User: The target is the phage tail assembly chaperone (TAC) from Paenibacillus.

Target sequence: MEIKLKVEGKDTTFTQGFISGLMFRRTLEIQKKFDGKIDETTLDAMVDYVVDLFDKQFNRDTFYRGVDARVLLPTITNCINEVVNGASDAVGTDPDAPNV

Starting nanobody, numbered sequentially: EVQLVESGGGLVQPGGSLRLSCAASGFPVRFQMMAWFRQAPGKEREGVSGIDTLFGITYYADSVKGRFTISSDNAKNTVYLQMNSLRPEDTAVYYCARRSKGTSYTLDPAEYDYWGKGTLVTVSS

Modelled complex:
């Protein structure tokens, strides 16, 4: 998975190729506990989840400074989508494809 | 394994209402960006409405804003499109779609990876 942040005026792409079982478990806890209401505390918790999902390659402050406000929420949703849908992206995986 | 099945289409008079349903299987609707698209005969597929089911954010094409309402029922794993004040120009095959990747609220069909087979809506006297 990837996220683009503006870091010191430059567009920087961060990647994460490994989703740990701990992060999957935390994703399920979001499902159980998050009621859809956004306030400062809830938003900070969601951003901390994204920071941890990317192995702290950036921190909360870097995320908030670097993300375009217009895409703040869908950026978080996209991270959760990729965890829930798993490593096998249905677009990039065909169960009938020959093994290489 | 991922399937989207639309239903609720039919024939309705101008000014009437319909509610479309999109039953999803193979993934939970709760954590998705989902949308409705439509394609009229001889036209390109166009975006109608989208929903971010995590945050409950909805967005609409200008042509349907105020008349159509997108919603979800996470317990039934289903997305809905309530269509009110229907016009003849709303006649189309309506498709449900799941977003692949992306970090914007957009109705660009290139950003959607799974599509239903569609349900026909005809608005006619």
């Amino acid at each position: 998975m990837e996220i683009k942040l503006k870091v010191e005026g430059k567009d920087t792409t961060f990647t994460q190729g490994f989703i740990s079982g701990l992060m999957f478990r935390r994703t399920l806890e979001i499902q159980k506990k998050f009621d859809g209401k956004i306030d400062e505390t809830t938003l900070d918790a969601m951003v901390d989840y994204v920071v941890d999902l990317f192995d702290k390659q950036f921190n909360r402050d870097t995320f908030y400074r670097g993300v375009d406000a217009r895409v703040l929420l869908p950026t978080i949703t996209n991270c959760i989508n990729e965890v829930v849908n798993g490593a096998s992206d249905a677009v990039g995986t065909d169960p009938d494809a020959p093994n290489v | 394994e991922v399937q989207l099945v639309e239903s609720g289409g039919g024939l309705v008079q101008p000014g009437g209402s319909l509610r479309l349903s999109c039953a999803a299987s193979g993934f939970p609707v709760r954590f998705q960006m989902m949308a409705w698209f439509r394609q009229a005969p001889g036209k390109e597929r166009e975006g109608v409405s989208g929903i971010d089911t995590l945050f409950g954010i909805t967005y609409y094409a200008d042509s349907v804003k105020g008349r159509f309402t997108i919603s979800s029922d996470n317990a039934k794993n289903t997305v809905y499109l309530q269509m009110n004040s229907l016009r003849p120009e709303d006649t189309a095959v309506y498709y449900c779609a799941r977003r692949s990747k992306g970090t914007s609220y957009t109705l660009d069909p290139a950003e959607y990876d799974y599509w239903g087979k569609g349900t026909l809506v005809t608005v006619s006297s």

Model: Every structure and binding effect here is a computed prediction, not a measurement.

User: If the binder carries F to M at position 31, does its binding get stronger?

Model: Yes, it is predicted to get stronger. In CDR1, F31 lies against the target's Q31, I80 and V84, with a backbone hydrogen bond to N81. M31 keeps all but the V84 contact, so the flexible chain may simply fit better than a rigid ring. This becomes the running best.

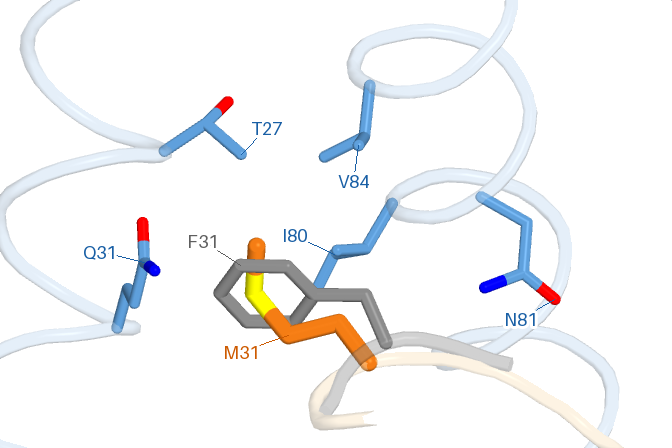
F to M at position 31 near target T27, Q31, I80, N81 and V84, with the old side chain gray, the new one orange and target residues blue. Each close-up shows one of several predicted models, with close polar atoms joined by dashes; the text goes by what most predictions agree on, which may be fewer bonds.

User: Is the variant with G to L at position 26 and S to H at position 104 a poorer binder than the running best?

Model: No, it is predicted to be equivalent. Before and after, CDR1 position 26 only grazes target S88, and CDR3 position 104 only grazes V71 and P74. Neither change is kept.

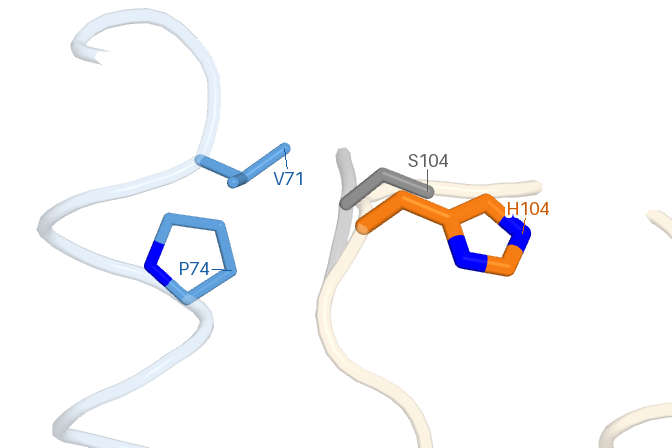
S to H at position 104, with target V71 and P74.

User: If we introduce M to L at position 33, should we expect improvement?

Model: No, expect no meaningful change. M33 in CDR1 rests on target P74 and T77. The shorter leucine keeps only T77, and binder T103 loses target N78, apparently at little cost. M33 stays.

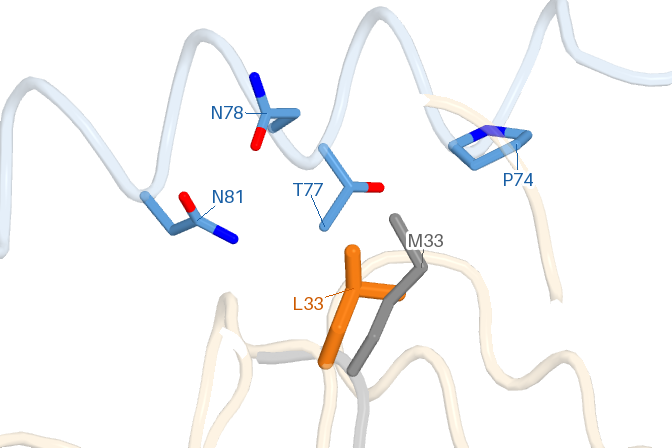
M to L at position 33, with target P74, T77, N78 and N81.

User: With Q to H at position 32, does binding get stronger?

Model: No, it is predicted to weaken. Q32 in CDR1 hydrogen-bonds to target N85. Histidine leans on N81 instead, and binder P28 loses target V84. The ring probably cannot reproduce the reach of glutamine's amide, so Q32 stays.

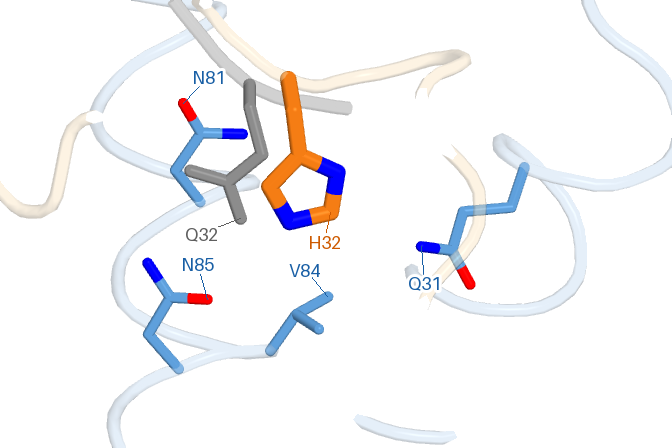
Q to H at position 32, with target Q31, N81, V84 and N85.

User: Does R to Y at position 30, together with L to M at position 54, make a poorer binder?

Model: Yes, a poorer one in the predictions. In CDR1, R30 only brushes target Q31, whereas tyrosine rests on it and hydrogen-bonds to the F34 backbone. In CDR2, M54 adds M46 and I80 to leucine's contacts with F34 and T77. Binder M31 and M33 gain contacts too. These gains don't explain the decline, and neither change can be singled out. Both are dropped.

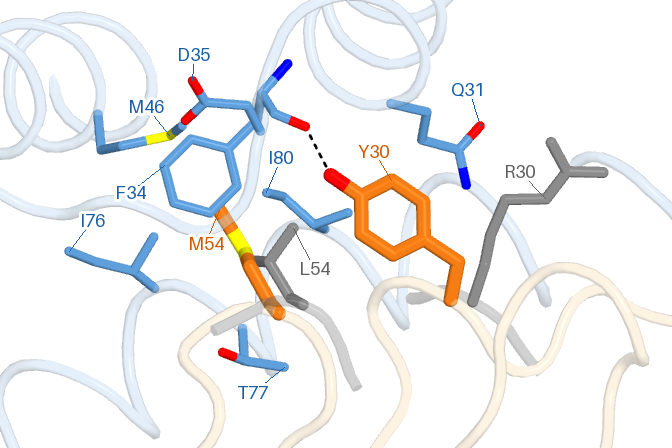
L to M at position 54 and R to Y at position 30, with target Q31, F34, D35, M46, I76, T77 and I80.

User: Should we expect S to Y at position 104 to improve the binder?

Model: No, expect about the same binding. Like serine, the large ring only skims target V71 and P74, suggesting that this position sits at the rim of the interface. It is not kept.

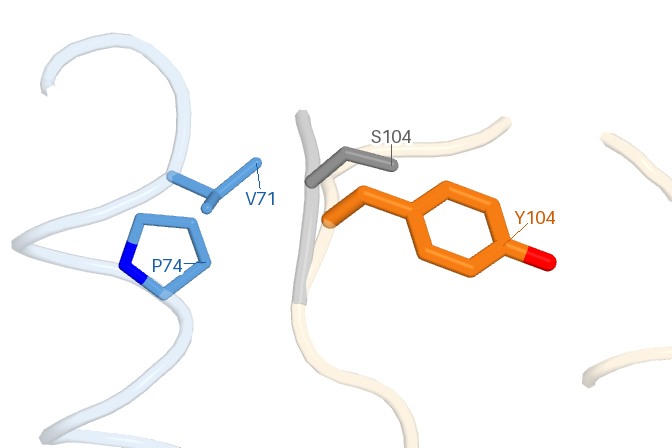
S to Y at position 104, with target V71 and P74.

User: If the binder carries T to N at position 103, does it bind more strongly?

Model: No, predicted binding stays about the same. T103 in CDR3 touches target T75 and N78. Asparagine keeps only T75, so the other contact seems dispensable. T103 stays.

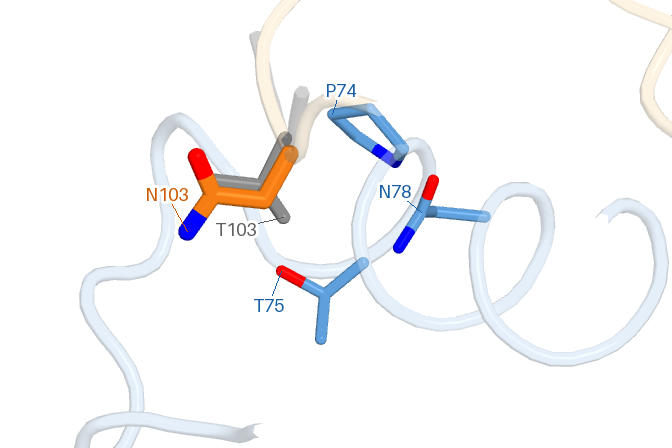
T to N at position 103, with target P74, T75 and N78.

User: Is the variant with R to S at position 30 and S to N at position 104 a poorer binder?

Model: No, it is predicted to be a better one. Position 30 still only brushes target Q31, and position 104 still skims V71 and P74, so the contacts don't explain the gain. Shedding a long, charged side chain that does little might help, but neither change is tested alone. Both enter the running best.

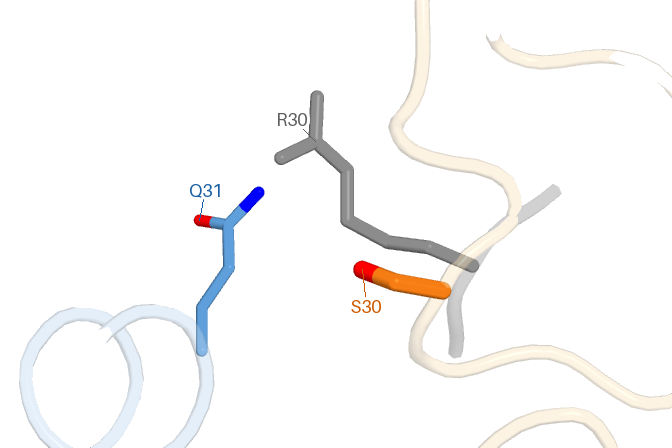
R to S at position 30, with target Q31.

User: If we introduce M to H at position 33, should the binder improve?

Model: No, expect a decline. Histidine touches target P74 and T77 as methionine does, while binder K101 loses target E82. Since leucine is tolerated, this spot may prefer a nonpolar chain to a polar ring. M33 stays.

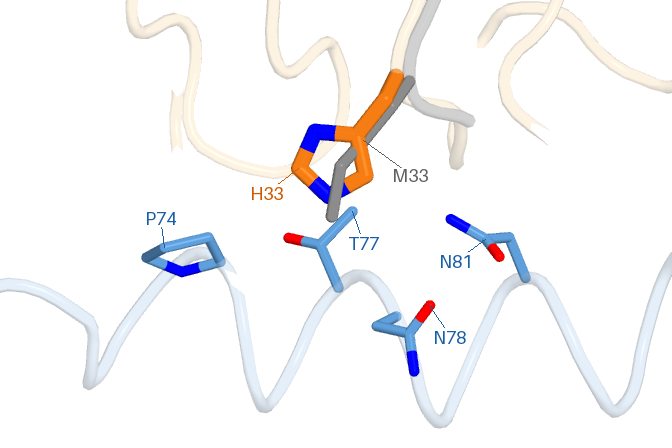
M to H at position 33, with target P74, T77, N78 and N81.

User: Does D to N at position 52 strengthen binding?

Model: No, it is predicted to weaken greatly. Both residues sit against target T77 from CDR2 and hydrogen-bond to it, so the contacts leave this unexplained. The charged carboxylate may be a better acceptor or may help shape the loop. D52 stays.

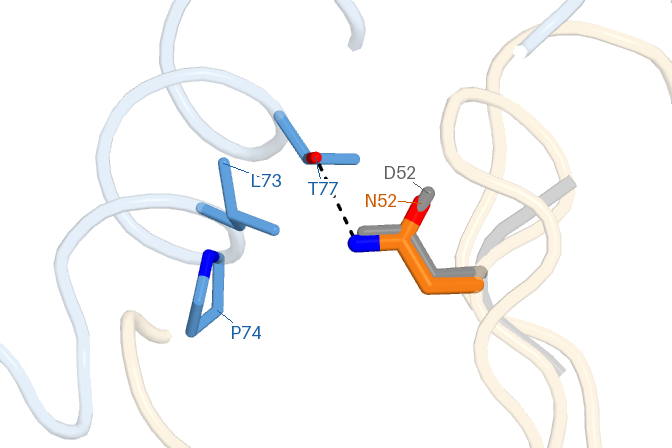
D to N at position 52, with target L73, P74 and T77.

User: Is the variant with F to Y at position 55 a poorer binder?

Model: No, it is equivalent in the predictions. F55 in CDR2 nestles among the target's hydrophobic F34, I38, L73 and I76. Tyrosine gives up I76 but hydrogen-bonds to the L73 backbone. Binder I57 loses L73, while binder D113 is no longer close to the like-charged target D89. Gains and losses may cancel, and F55 stays.

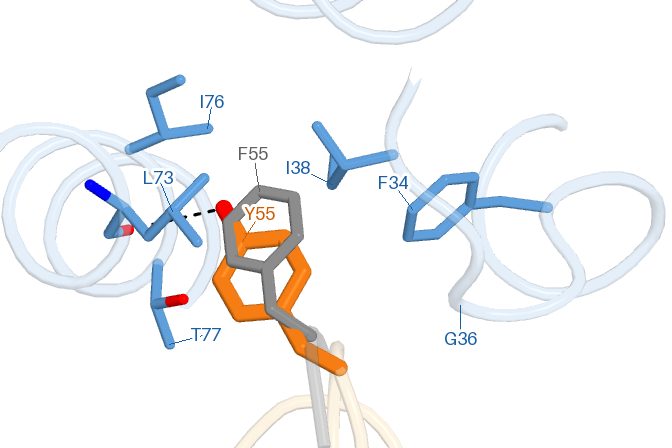
F to Y at position 55, with target F34, G36, I38, L73, I76 and T77.

User: Should we expect improvement from F to N at position 27?

Model: No, expect a decline. F27 in CDR1 only grazes target N85 and S88, and asparagine makes no lasting contact. Binder R98 gains a hydrogen bond to N85, but Q32 loses its own, and M31 loses I80 and V84. Position 27 may therefore support the loop. F27 stays.

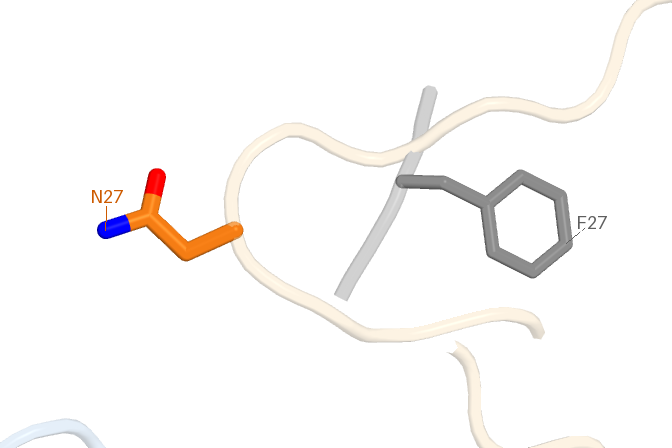
F to N at position 27, with the old binder overlaid on the new pose and no target residue close enough to draw.

User: With G to E at position 102 and Y to L at position 105, does binding get stronger?

Model: No, it is predicted to be far weaker. In the running best's CDR3, the G102 backbone hydrogen-bonds to target N78 and Y105 rests on P74. The variant cannot be placed reliably on the target, so its contacts are unknown. Crowding at 102 or losing the ring at 105 could be responsible. Neither change is kept.

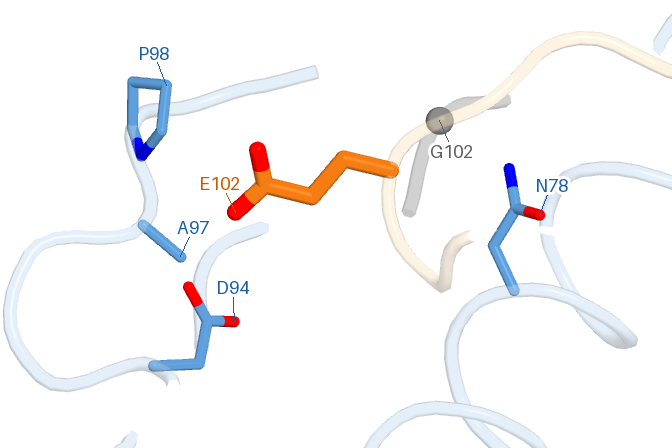
G to E at position 102, with target N78, D94, A97 and P98.

User: Does Y to K at position 105 make a poorer binder?

Model: Yes, a far poorer one by prediction. Lysine loses tyrosine's contact with target P74 and finds no stable replacement. Binder M33 also loses P74 and T77, and M31 loses V84. Aromatic rings sit well against proline, and this one may steady the surrounding interface. Y105 stays.

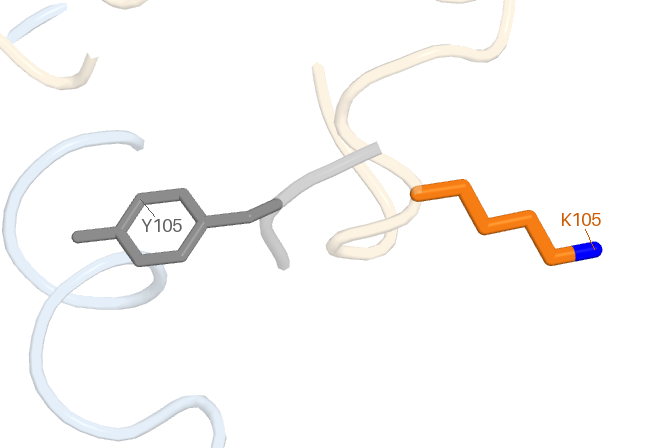
Y to K at position 105, with the old binder overlaid on the new pose and no target residue close enough to draw.

User: If we introduce F to S at position 55, should we expect improvement?

Model: No, expect a steep decline. Serine keeps only L73 of the target's hydrophobic patch, and the binder shifts. Its P28 and S30 gain contacts with target Q31, but P28 and M31 lose V84, and L54 loses F34. With tyrosine tolerated, a large ring seems to be what anchors this site. F55 stays.

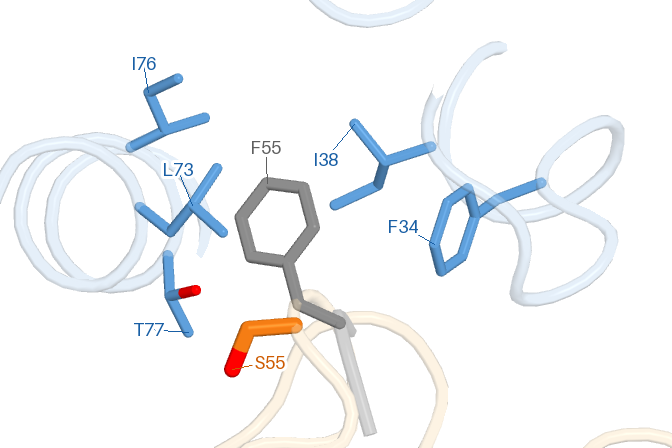
F to S at position 55, with target F34, I38, L73, I76 and T77.

User: If the binder carries F to T at position 27, does binding get stronger?

Model: No, predicted binding stays about the same. Threonine grazes target N85 but no longer S88. Binder R98 gains a hydrogen bond to N85 and M31 loses V84. Unlike asparagine, threonine preserves the Q32 hydrogen bond and M31's contact with I80, so loop support apparently needs no ring. The change is not kept.

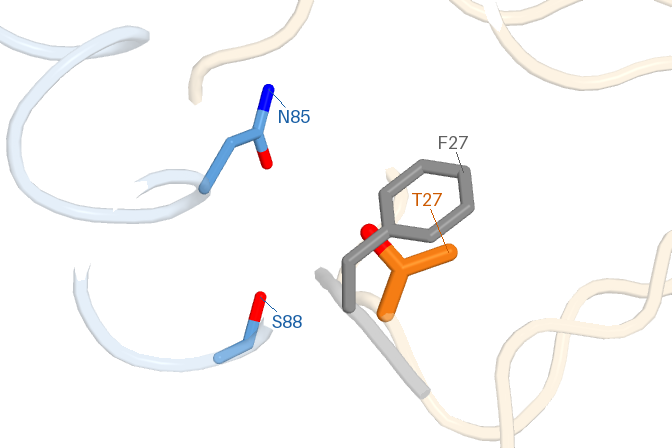
F to T at position 27, with target N85 and S88.

User: Which design is best overall?

Model: The one combining F to M at position 31, R to S at position 30 and S to N at position 104. It is predicted to bind far better than the start, with moderate confidence in the modeled interface.

Final sequence: EVQLVESGGGLVQPGGSLRLSCAASGFPVSMQMMAWFRQAPGKEREGVSGIDTLFGITYYADSVKGRFTISSDNAKNTVYLQMNSLRPEDTAVYYCARRSKGTNYTLDPAEYDYWGKGTLVTVSS

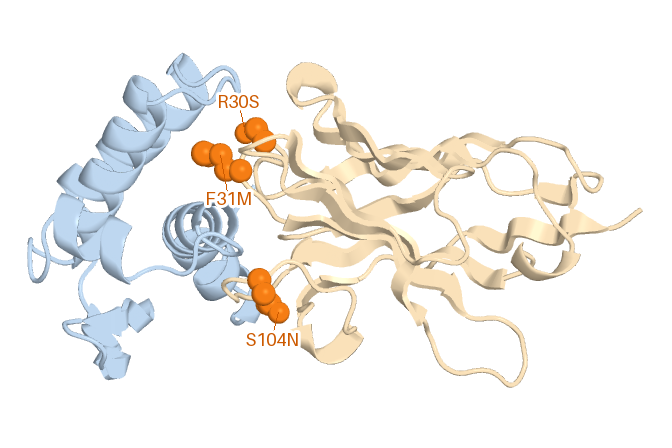
The final complex, with the target pale blue, the binder pale orange and side chains that differ from the start as orange spheres.

User: What does this target want from a binder?

Model: The predictions favor an aromatic ring at binder position 55 for the target's F34, I38 and L73 patch, aspartate at 52 against T77, and tyrosine at 105 on P74. In CDR1, they favor methionine at 31 against Q31, I80 and V84, glutamine at 32 to bond with N85, and methionine or leucine at 33. Serine at 30 and asparagine at 104 are favored as a pair, while 103 and 104 tolerate some variety.

They disfavor serine at 55, asparagine at 52 or 27, lysine at 105, and histidine at 32 or 33. Glutamate at 102 with leucine at 105 also fares badly. So, less severely, does tyrosine at 30 with methionine at 54, showing that extra contacts need not improve predicted binding.